# Reading an Antibody Interface on a Helix-Turn-Helix Domain, Swap by Swap

How does an antibody hold a surface that changes character every few residues? This patch of the target offers positive charge at K23, K33 and R53, negative charge at D56 and D59, small side chains at A26, A27, G30 and A57, and backbone polar groups around T28 and N32. A binder needs opposite charges in the right places, and side chains that suit the small residues between them.

The target is an HTH cro/C1-type domain-containing protein, from a family known for binding DNA. The binder is an antibody Fv, with chains VH and VL. Nothing described here has been made or tested in a laboratory: structures and binding effects alike are predictions.

Target sequence: MSRRKNNGSKIALARKELNLTQKQLAATTGINKSTLSQIENGKFSGSLDILERYLDALDLQLTVEPKKRQLPDWDELDTLFGDE

Starting design: VH: EVQLQQSGPELVQPGASVKISCKTSGYNIEEYFMHWVKQSHGKSLEWIGGIWPRRGTPSYKQSFKDKATLTVDKSSSTAYMELNSLTSEDSAVYYCATGMFDYWGQGTLVTVSA VL: DILLTQSPAILSVSPGERVSFSCRASQSVLDELHWFQQRINGSPRLLIEYATELASGIPSRFSGSGSGTDFTLTINSVESEDIADYYCQQDYSDVITFGSGTKLEIK

Predicted structure:
């Protein structure tokens, strides 16, 4: 799952937990409903200002963190260690 | 009851600036994006931009970016639009409206004298 | 910018007639097309949001239809208070635009 899809799902969950619709949030933020849907589905590629405005309406924020090294997935392990 | 009360008509000279106010009541000004709209005589409506008062960062249509300045005073529940370097093409009625466009101000007539 | 073309520019009808207003978008706006009424010396008034949804307090004789690029506002039986200009508006793009308007007159 892409990080954008994962983050979009968290944003959608936050909205649903507040019992708010995308139409209500469009009226609050001035961001059109289709853009809010794109953000929640991980398909938004517009400005950071738009994303941050939506997050602010949901009492969310962005943070910047170092990447963490991850273990190879099973396909990578099979390649490294050979016959499985 | 939600109401948006705009400042009165302005008669101004070319090159001057004008600041239009939009005072809100019946709701928390921070709850909704505020739009500003221009309507020249006999013409359609033209979106200028807007501002969400909680965040305070305005958005502008590109053609108005150097013409209009949008601000909000949360303590007085009042939004403002300043228009600079006025010409006869700026003569129009200007409206504020809530984020769903379900409530509108009464309009402010700006007339730029020749 | 998304251009909204309204036709005709003027509609002249008798009270009780059915009338339809056309709005065509220069590209798809999905369902993000809204309709407004503006009476003489009045502010715009929201009638229909999201192509088909009747706004609060609007009489049921008003209805909206369409999606994508072709949209219609209909008044089922025109009343004298419906004399006004009618505008479509899209907010699908970052730049909100309004149509050129259609004037409704009574014969």
């Amino acid at each position: 799952m892409s990080r954008r899809k994962n983050n979009g799902s968290k944003i959608a969950l936050a909205r649903k937990e507040l019992n708010l619709t995308q139409k209500q949030l469009a009226a609050t933020t001035g961001i059109n409903k289709s853009t809010l849907s794109q953000i929640e589905n991980g398909k938004f590629s517009g400005s950071l200002d738009i994303l941050e405005r939506y997050l602010d309406a949901l009492d969310l924020q962005l943070t910047v963190e170092p990447k963490k090294r991850q273990l190879p997935d099973w396909d990578e392990l099979d390649t490294l260690f050979g016959d499985e | 009851e939600v109401q948006l009360q705009q400042s009165g008509p302005e008669l101004v000279q070319p090159g001057a600036s004008v600041k239009i106010s939009c005072k809100t009541s019946g709701y928390n000004i921070e709850e909704y994006f505020m739009h500003w709209v221009k309507q020249s005589h006999g013409k359609s409506l033209e979106w200028i931009g807007g501002i969400w008062p909680r965040r305070g960062t305005p958005s502008y249509k590109q053609s108005f970016k150097d013409k209009a300045t949008l601000t909000v005073d949360k303590s007085s529940s009042t939004a403002y639009m300043e228009l600079n370097s006025l010409t006869s093409e700026d003569s129009a009625v200007y409206y504020c409206a809530t984020g769903m466009f379900d409530y509108w101000g009464q309009g402010t007539l700006v007339t730029v004298s020749a | 910018d998304i251009l909204l073309t309204q036709s005709p520019a003027i509609l002249s009808v008798s009270p009780g007639e059915r009338v339809s207003f056309s709005c065509r978008a220069s590209q798809s706006v999905l369902d993000e097309l809204h309709w407004f009424q503006q009476r003489i010396n009045g502010s715009p008034r929201l009638l229909i949001e999201y192509a088909t949804e009747l706004a609060s307090g609007i009489p049921s004789r008003f209805s909206g239809s369409g999606s994508g690029t072709d949209f219609t506002l209909t008044i089922n039986s025109v009343e004298s208070e419906d004399i006004a200009d009618y505008y479509c508006q899209q907010d699908y793009s970052d730049v909100i635009t309004f149509g050129s308007g259609t004037k409704l007159e009574i014969k």

Residues are numbered sequentially along each chain as shown, not by an antibody scheme. Each variant is compared with the running best, which at first is the starting design.

## VH E31D with VL D91N

Problem: E31 in CDR-H1 makes a backbone H-bond to target T28, and D91 in CDR-L3 makes one to target N32. The first swap shortens an acid; the second replaces an acid with its neutral amide. What happens to binding?

Solution: The pair is computed to be favorable, and this variant becomes the running best. D31 keeps the bond to T28, while N91 has only slight contact with N32, and VH W52 no longer touches T29. These contacts don't explain the gain, and neither swap can claim it alone.

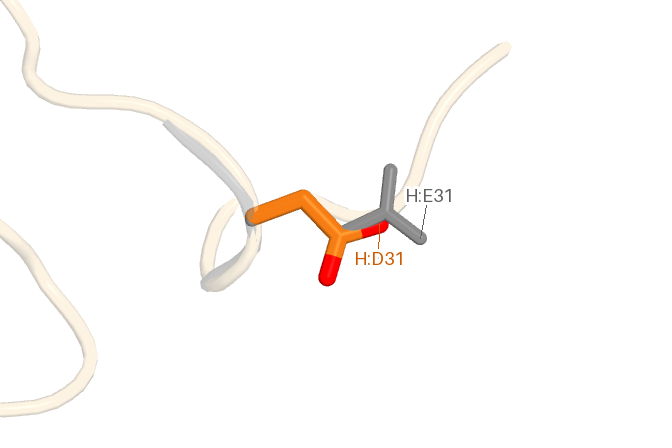
VH E31D, with the old side chain in gray and the new one in orange; no target residue (blue) is close enough to be drawn. The close-ups each come from a single predicted structure, whose polar contacts are dashed; some don't hold up in repeat predictions, and the text doesn't count them.

## VH W52Y

Problem: W52 in CDR-H2 lies against target T28, R53, D56 and A57, and its side chain H-bonds to the backbone of T28. Tyrosine is a smaller aromatic with a hydroxyl. Is that a fair exchange?

Solution: Predicted affinity is much higher, and the swap is carried forward. Y52 contacts T29, R53 and D56, and its side chain H-bonds to D56 and to the backbone of A57. Nearby, VH R54 gains a salt bridge with D56, while R55 loses its salt bridge with target E52 and its contact with R53. Probably the hydroxyl suits this polar, acidic spot better than indole does.

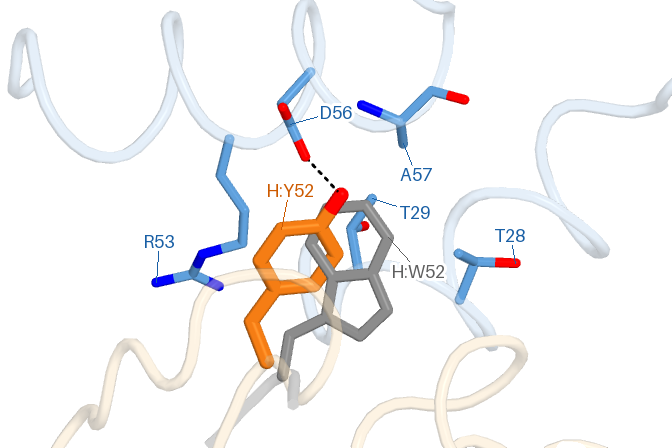
VH W52Y beside target residues T28, T29, R53, D56 and A57.

## VH G99D with VL D31Q

Problem: G99 in CDR-H3 only grazes target A27. D31 in CDR-L1 forms a salt bridge with target K33. One swap adds a negative charge, the other removes one. Can the interface absorb both?

Solution: This variant is predicted to bind far more weakly, so the running best stays. Neither new residue is placed reliably by the model. Glutamine cannot keep a salt bridge with K33, which may contribute, but the two swaps cannot be separated.

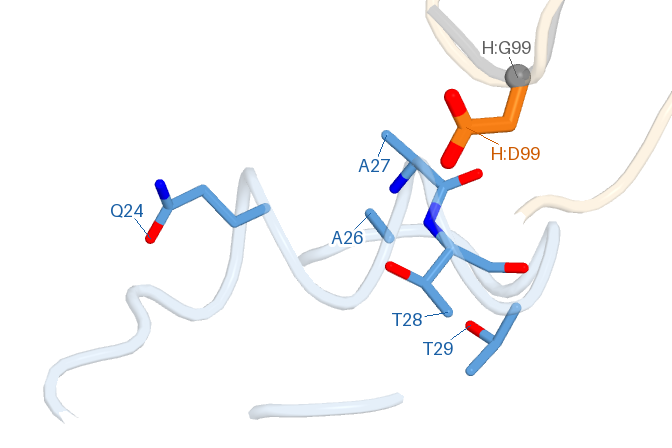
VH G99D, laid onto the earlier design's pose, near target residues Q24, A26, A27, T28 and T29.

## VH F33V

Problem: F33 in CDR-H1 shares backbone-to-backbone H-bonds with target A27 and T28, and its ring rests on T29 and G30. Does valine, smaller and not aromatic, do the same job?

Solution: The swap is computed to be strongly unfavorable and is not kept. V33 still reaches T28, T29 and G30, but its backbone bond to A27 is gone. VH Y52 loses its contacts with D56, and R54 its H-bond to the D56 backbone; new contacts from Y52 to T28 and A57, and from R55 to target D49, don't make up for this. The likely reason is the loss of the aromatic ring's bulk.

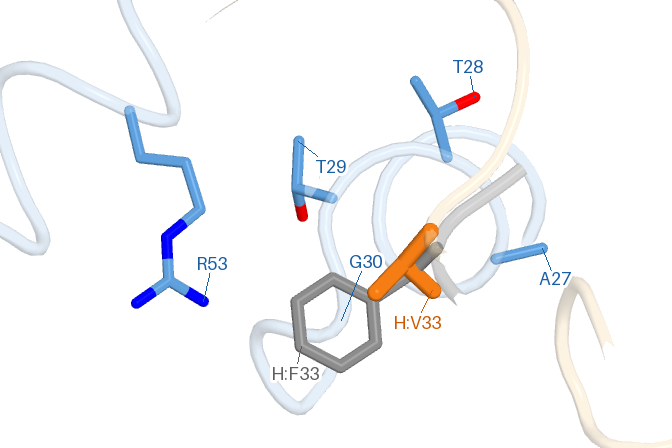
VH F33V beside target residues A27, T28, T29, G30 and R53.

## VL Y92I

Problem: Y92 in CDR-L3 makes a backbone H-bond to target N32 and lies against S34. Isoleucine is greasy and has no hydroxyl. Does this polar corner accept it?

Solution: Predicted affinity is lower, and the running best is unchanged. I92 keeps only a faint contact with N32, and neighboring VL E32 loses its contact with K33 and its H-bond to the K33 backbone. An aliphatic side chain probably suits these polar neighbors less well than tyrosine.

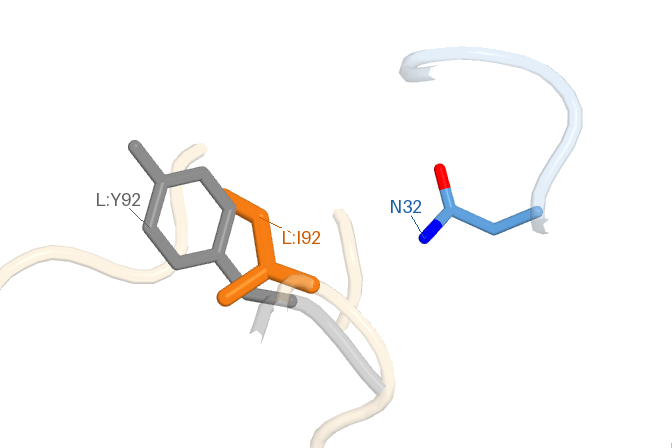
VL Y92I near target residue N32, with the old binder laid onto the new pose.

## VL E32V

Problem: E32 in CDR-L1 is busy. Its side chain H-bonds to S34 and to the backbones of K33 and S34, and it also lies along K33. What if it becomes valine, with neither charge nor H-bonding group?

Solution: This variant is predicted to bind more weakly and is set aside. V32 touches only N32. VL D31 trades its salt bridge with K33 for an H-bond to S34, and VH R54 loses its salt bridge with D56. A new salt bridge from VL E49 to K23 and a contact from VH F33 to R53 don't compensate. Valine, it seems, cannot answer K33's charge.

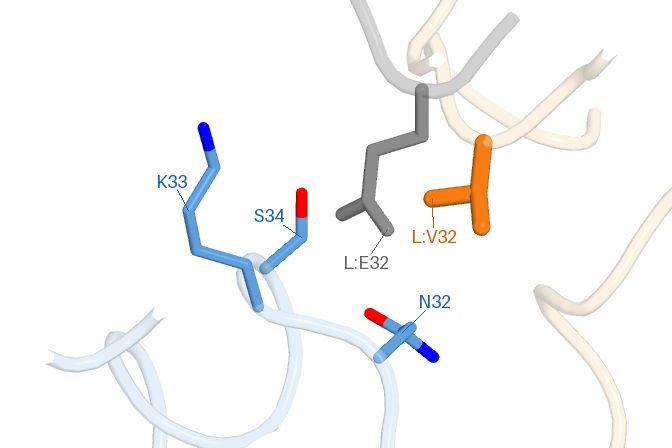
VL E32V beside target residues N32, K33 and S34.

## VH F33Y with VL E32Y

Problem: Now F33, with its backbone bonds to A27 and T28 and its ring on T29 and G30, gains a hydroxyl. At the same time E32, which H-bonds around K33 and S34, becomes an uncharged aromatic. Do two tyrosines help?

Solution: The combination is computed to be highly unfavorable, and the running best holds. Y33 keeps every contact of F33 and adds R53. Y32 still lies against K33 and S34 but makes no H-bonds there, and VL D31 loses its salt bridge with K33, though VL E49 gains one with K23. Losing E32's negative charge beside K33 is a plausible cause, but this variant alone cannot assign blame.

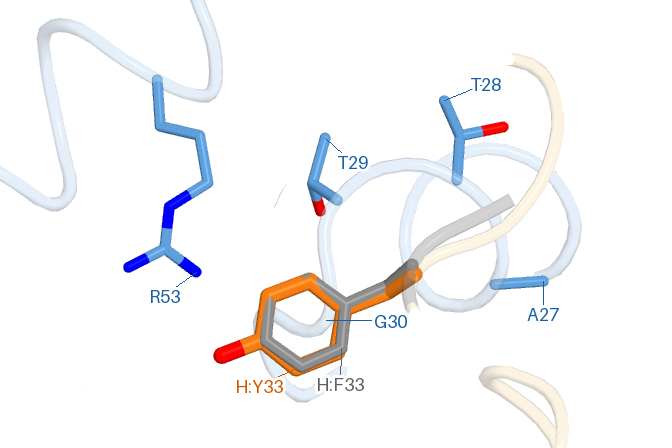
VH F33Y, from the paired variant, beside target residues A27, T28, T29, G30 and R53.

## VH F33Y

Problem: Take the same F33 swap by itself, leaving E32 in place. F33 has the same backbone bonds and ring contacts as before. What does the added hydroxyl do alone?

Solution: Predicted affinity is essentially unchanged, so the running best stays. Y33 reproduces all of F33's contacts, presumably because the aromatic ring is still there. This also clarifies the previous pair: its large predicted loss depends on E32Y, alone or in combination.

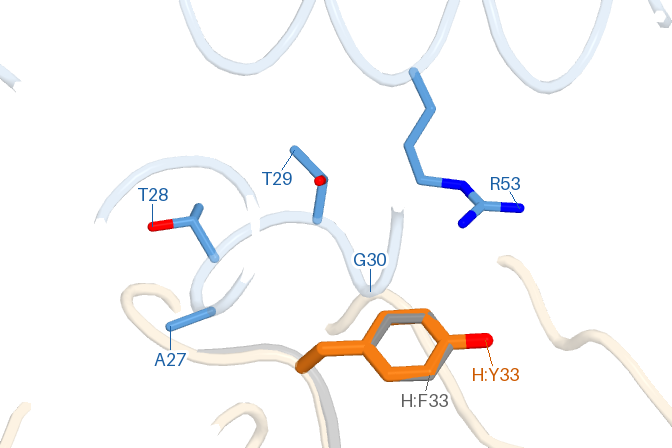
VH F33Y as a single swap, beside target residues A27, T28, T29, G30 and R53.

## VH F33V with VH R54Y

Problem: F33V returns, removing the ring over T29 and G30. With it, R54 in CDR-H2 becomes tyrosine; the arginine forms salt bridges with target D56 and D59 and H-bonds to the D56 backbone. Can an uncharged ring stand in?

Solution: This variant is predicted to bind much more weakly, and it is dropped. Neither new side chain has a dependable modelled position. F33V is already strongly unfavorable by itself, so the share due to R54Y stays unknown, although tyrosine cannot form those salt bridges.

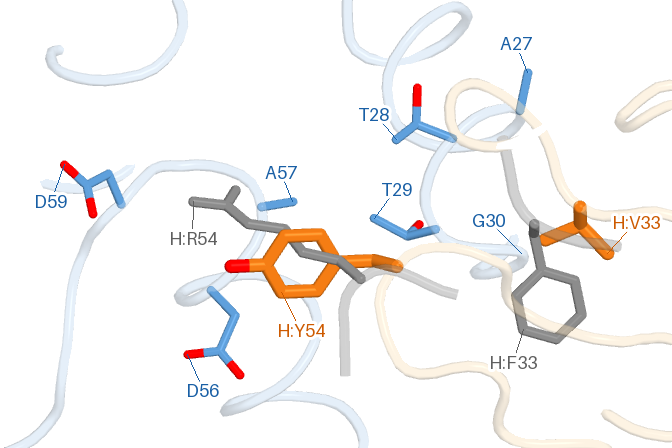
VH F33V and R54Y near target residues A27, T28, T29, G30, D56, A57 and D59.

## VH S59T with VL E53W

Problem: S59 in CDR-H2 H-bonds to target R53, and E53 in CDR-L2 forms a salt bridge with target K23. Threonine keeps a hydroxyl; tryptophan gives up a charge for a large ring. Where does that leave the pair?

Solution: Predicted affinity is far lower, and the running best remains. T59 keeps the H-bond to R53, but W53 finds no lasting partner on the target. The lost charge opposite K23 is the likelier cause, though the pair does not prove it.

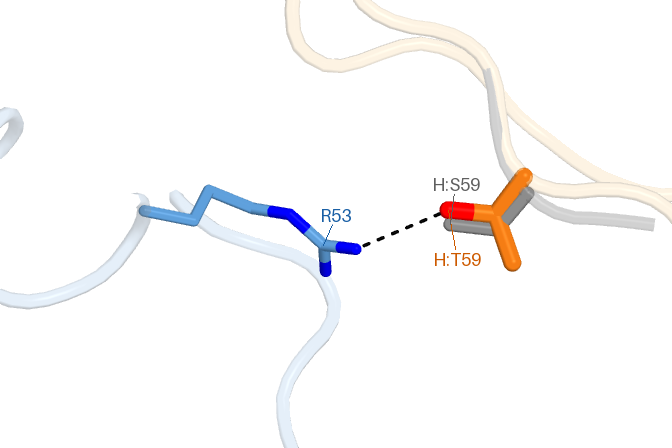
VH S59T beside target residue R53.

## VH F33L with VL Y92F

Problem: F33 becomes leucine, greasy but not aromatic, while Y92, which bonds to N32 through its backbone and touches S34, loses only its hydroxyl. Are these swaps gentle enough?

Solution: Together they are computed to be very unfavorable, and neither is carried forward. L33 keeps all the listed contacts of F33. F92 keeps its bond to N32 but not its contact with S34, and VL E32 no longer lies against K33. The missing ring at 33 may matter, as it may with valine, but the swaps cannot be told apart.

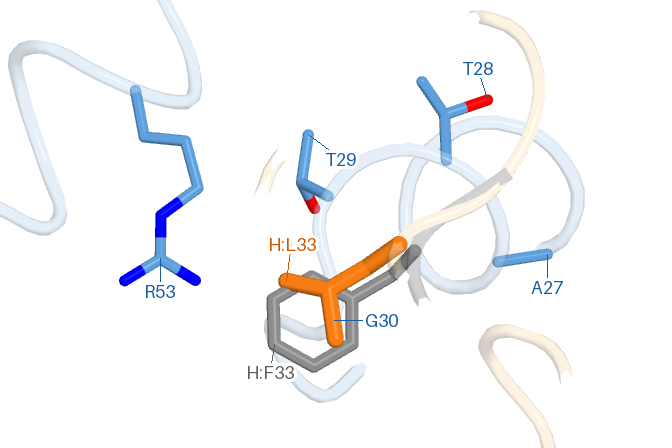
VH F33L beside target residues A27, T28, T29, G30 and R53.

## VH S59A

Problem: S59 H-bonds to target R53. Alanine removes the hydroxyl and leaves almost everything else. How much is that bond worth?

Solution: Very little, by prediction: binding comes out about even, and the running best stays. A59 has only marginal contact with R53. The H-bond probably adds little beyond what the other residues around R53 supply.

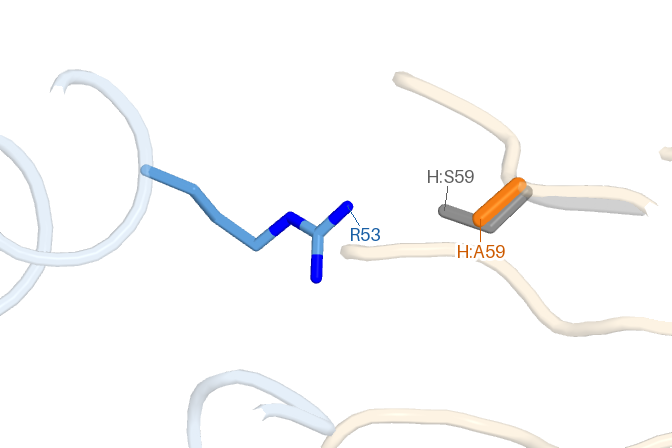
VH S59A beside target residue R53.

## VH Y52F

Problem: Y52 contacts T29, R53 and D56, and its side chain H-bonds to D56 and the A57 backbone. Phenylalanine keeps the ring and drops the hydroxyl. Is the ring enough?

Solution: No; the swap is predicted to weaken binding greatly, and it is rejected. F52 rests on T28, T29 and R53, without either H-bond. VH R54 loses its salt bridges with D56 and D59, while R55 gains one with target E52. The missing hydroxyl is the simplest explanation.

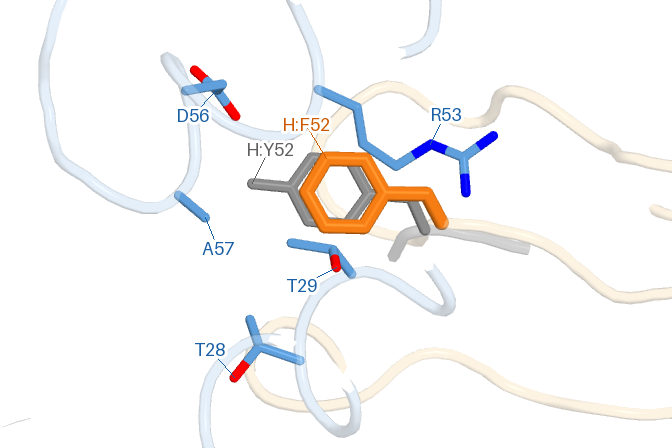
VH Y52F beside target residues T28, T29, R53, D56 and A57.

## VH R54K

Problem: R54 forms salt bridges with D56 and D59, and its side chain H-bonds to the D56 backbone. Lysine is also positive but carries a different head group. Does the difference matter?

Solution: Hardly; predicted affinity is level with the running best, which is kept. K54 retains both salt bridges and the H-bond, and also lies against D56. Positive charge appears to be what counts here.

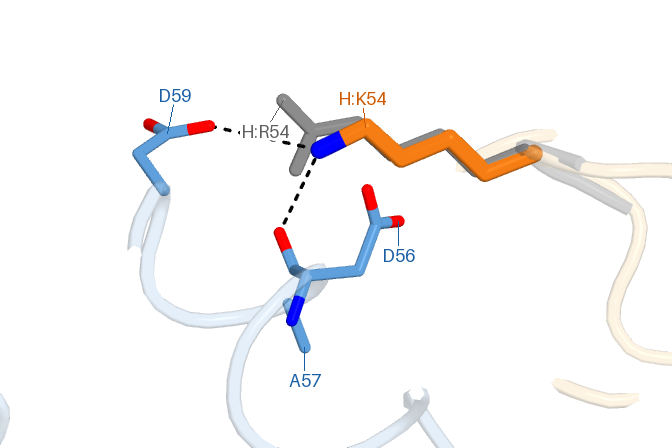
VH R54K beside target residues D56, A57 and D59.

## VL Y50A

Problem: Y50 in CDR-L2 spreads over target K23 and K33. Alanine leaves little to spread. Do the surrounding acids cover for it?

Solution: The swap is computed to be unfavorable, and the running best stands. A50 makes no lasting contact. VL E49 gains a salt bridge with K23, but D31 loses its own with K33, and E32 its H-bond to S34. The loss of the large aromatic side chain over the two lysines is the likely reason.

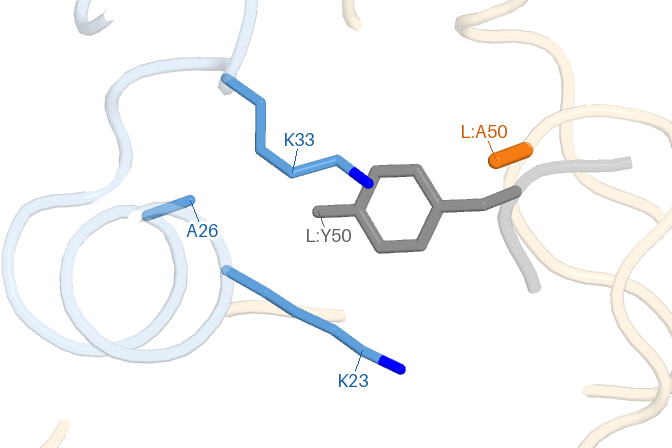
VL Y50A near target residues K23, A26 and K33.

## VH Y52S

Problem: Back to Y52, which touches T29, R53 and D56 and H-bonds to D56 and the A57 backbone. Serine keeps a hydroxyl but has no ring. Is the hydroxyl enough?

Solution: This variant is predicted to bind far more weakly, and the running best does not change. The model gives S52 no trustworthy position. Serine is probably too small to replace tyrosine's contacts.

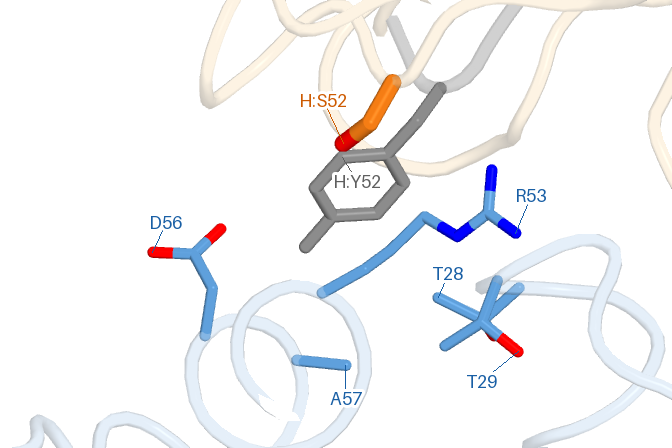
VH Y52S near target residues T28, T29, R53, D56 and A57.

## The design that emerges

The overall best carries VH E31D, VH W52Y and VL D91N. Its predicted affinity is far higher than that of the starting design, and its modelled interface deserves moderate confidence.

Best design: VH: EVQLQQSGPELVQPGASVKISCKTSGYNIEDYFMHWVKQSHGKSLEWIGGIYPRRGTPSYKQSFKDKATLTVDKSSSTAYMELNSLTSEDSAVYYCATGMFDYWGQGTLVTVSA VL: DILLTQSPAILSVSPGERVSFSCRASQSVLDELHWFQQRINGSPRLLIEYATELASGIPSRFSGSGSGTDFTLTINSVESEDIADYYCQQNYSDVITFGSGTKLEIK

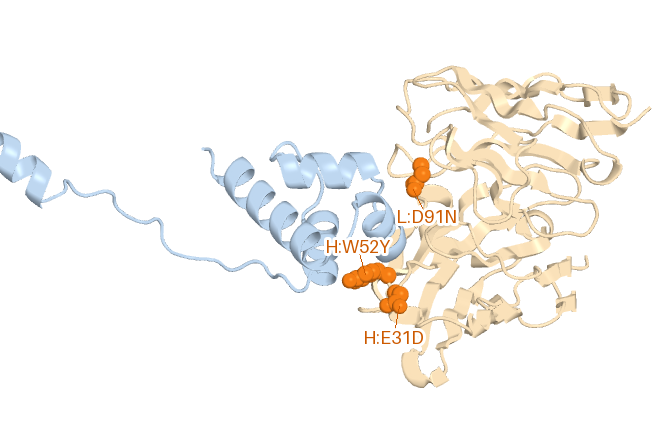
The whole complex, with the target in pale blue, the binder in pale orange, and the side chains that differ from the start as orange spheres.

## What this target wants from a binder

At VH 52, beside D56 and A57, the predictions favor tyrosine: tryptophan, phenylalanine and serine all fare much worse, so ring and hydroxyl seem to be needed together. At VH 33, over T29 and G30, they favor an aromatic. Phenylalanine and tyrosine are equivalent, valine is poor, and leucine is doubtful because it is tried only alongside another swap.

At VH 54, facing D56 and D59, a positive charge is favored, and arginine or lysine will do. VH 59 is tolerant, since losing its H-bond to R53 costs almost nothing.

On the VL side, the lysines set the terms. Glutamate at 32 is favored near K33, and valine there is worse. Tyrosine is favored over alanine at 50 and over isoleucine at 92. Acids at 31 and 53 pair with K33 and K23 and look worth keeping, but their replacements are tried only in pairs, so that advice is tentative. So is any credit for VH E31D or VL D91N individually.

What to avoid, on these predictions, is giving up the acid at VL 32, the aromatic ring at VH 33, or either half of the tyrosine at VH 52.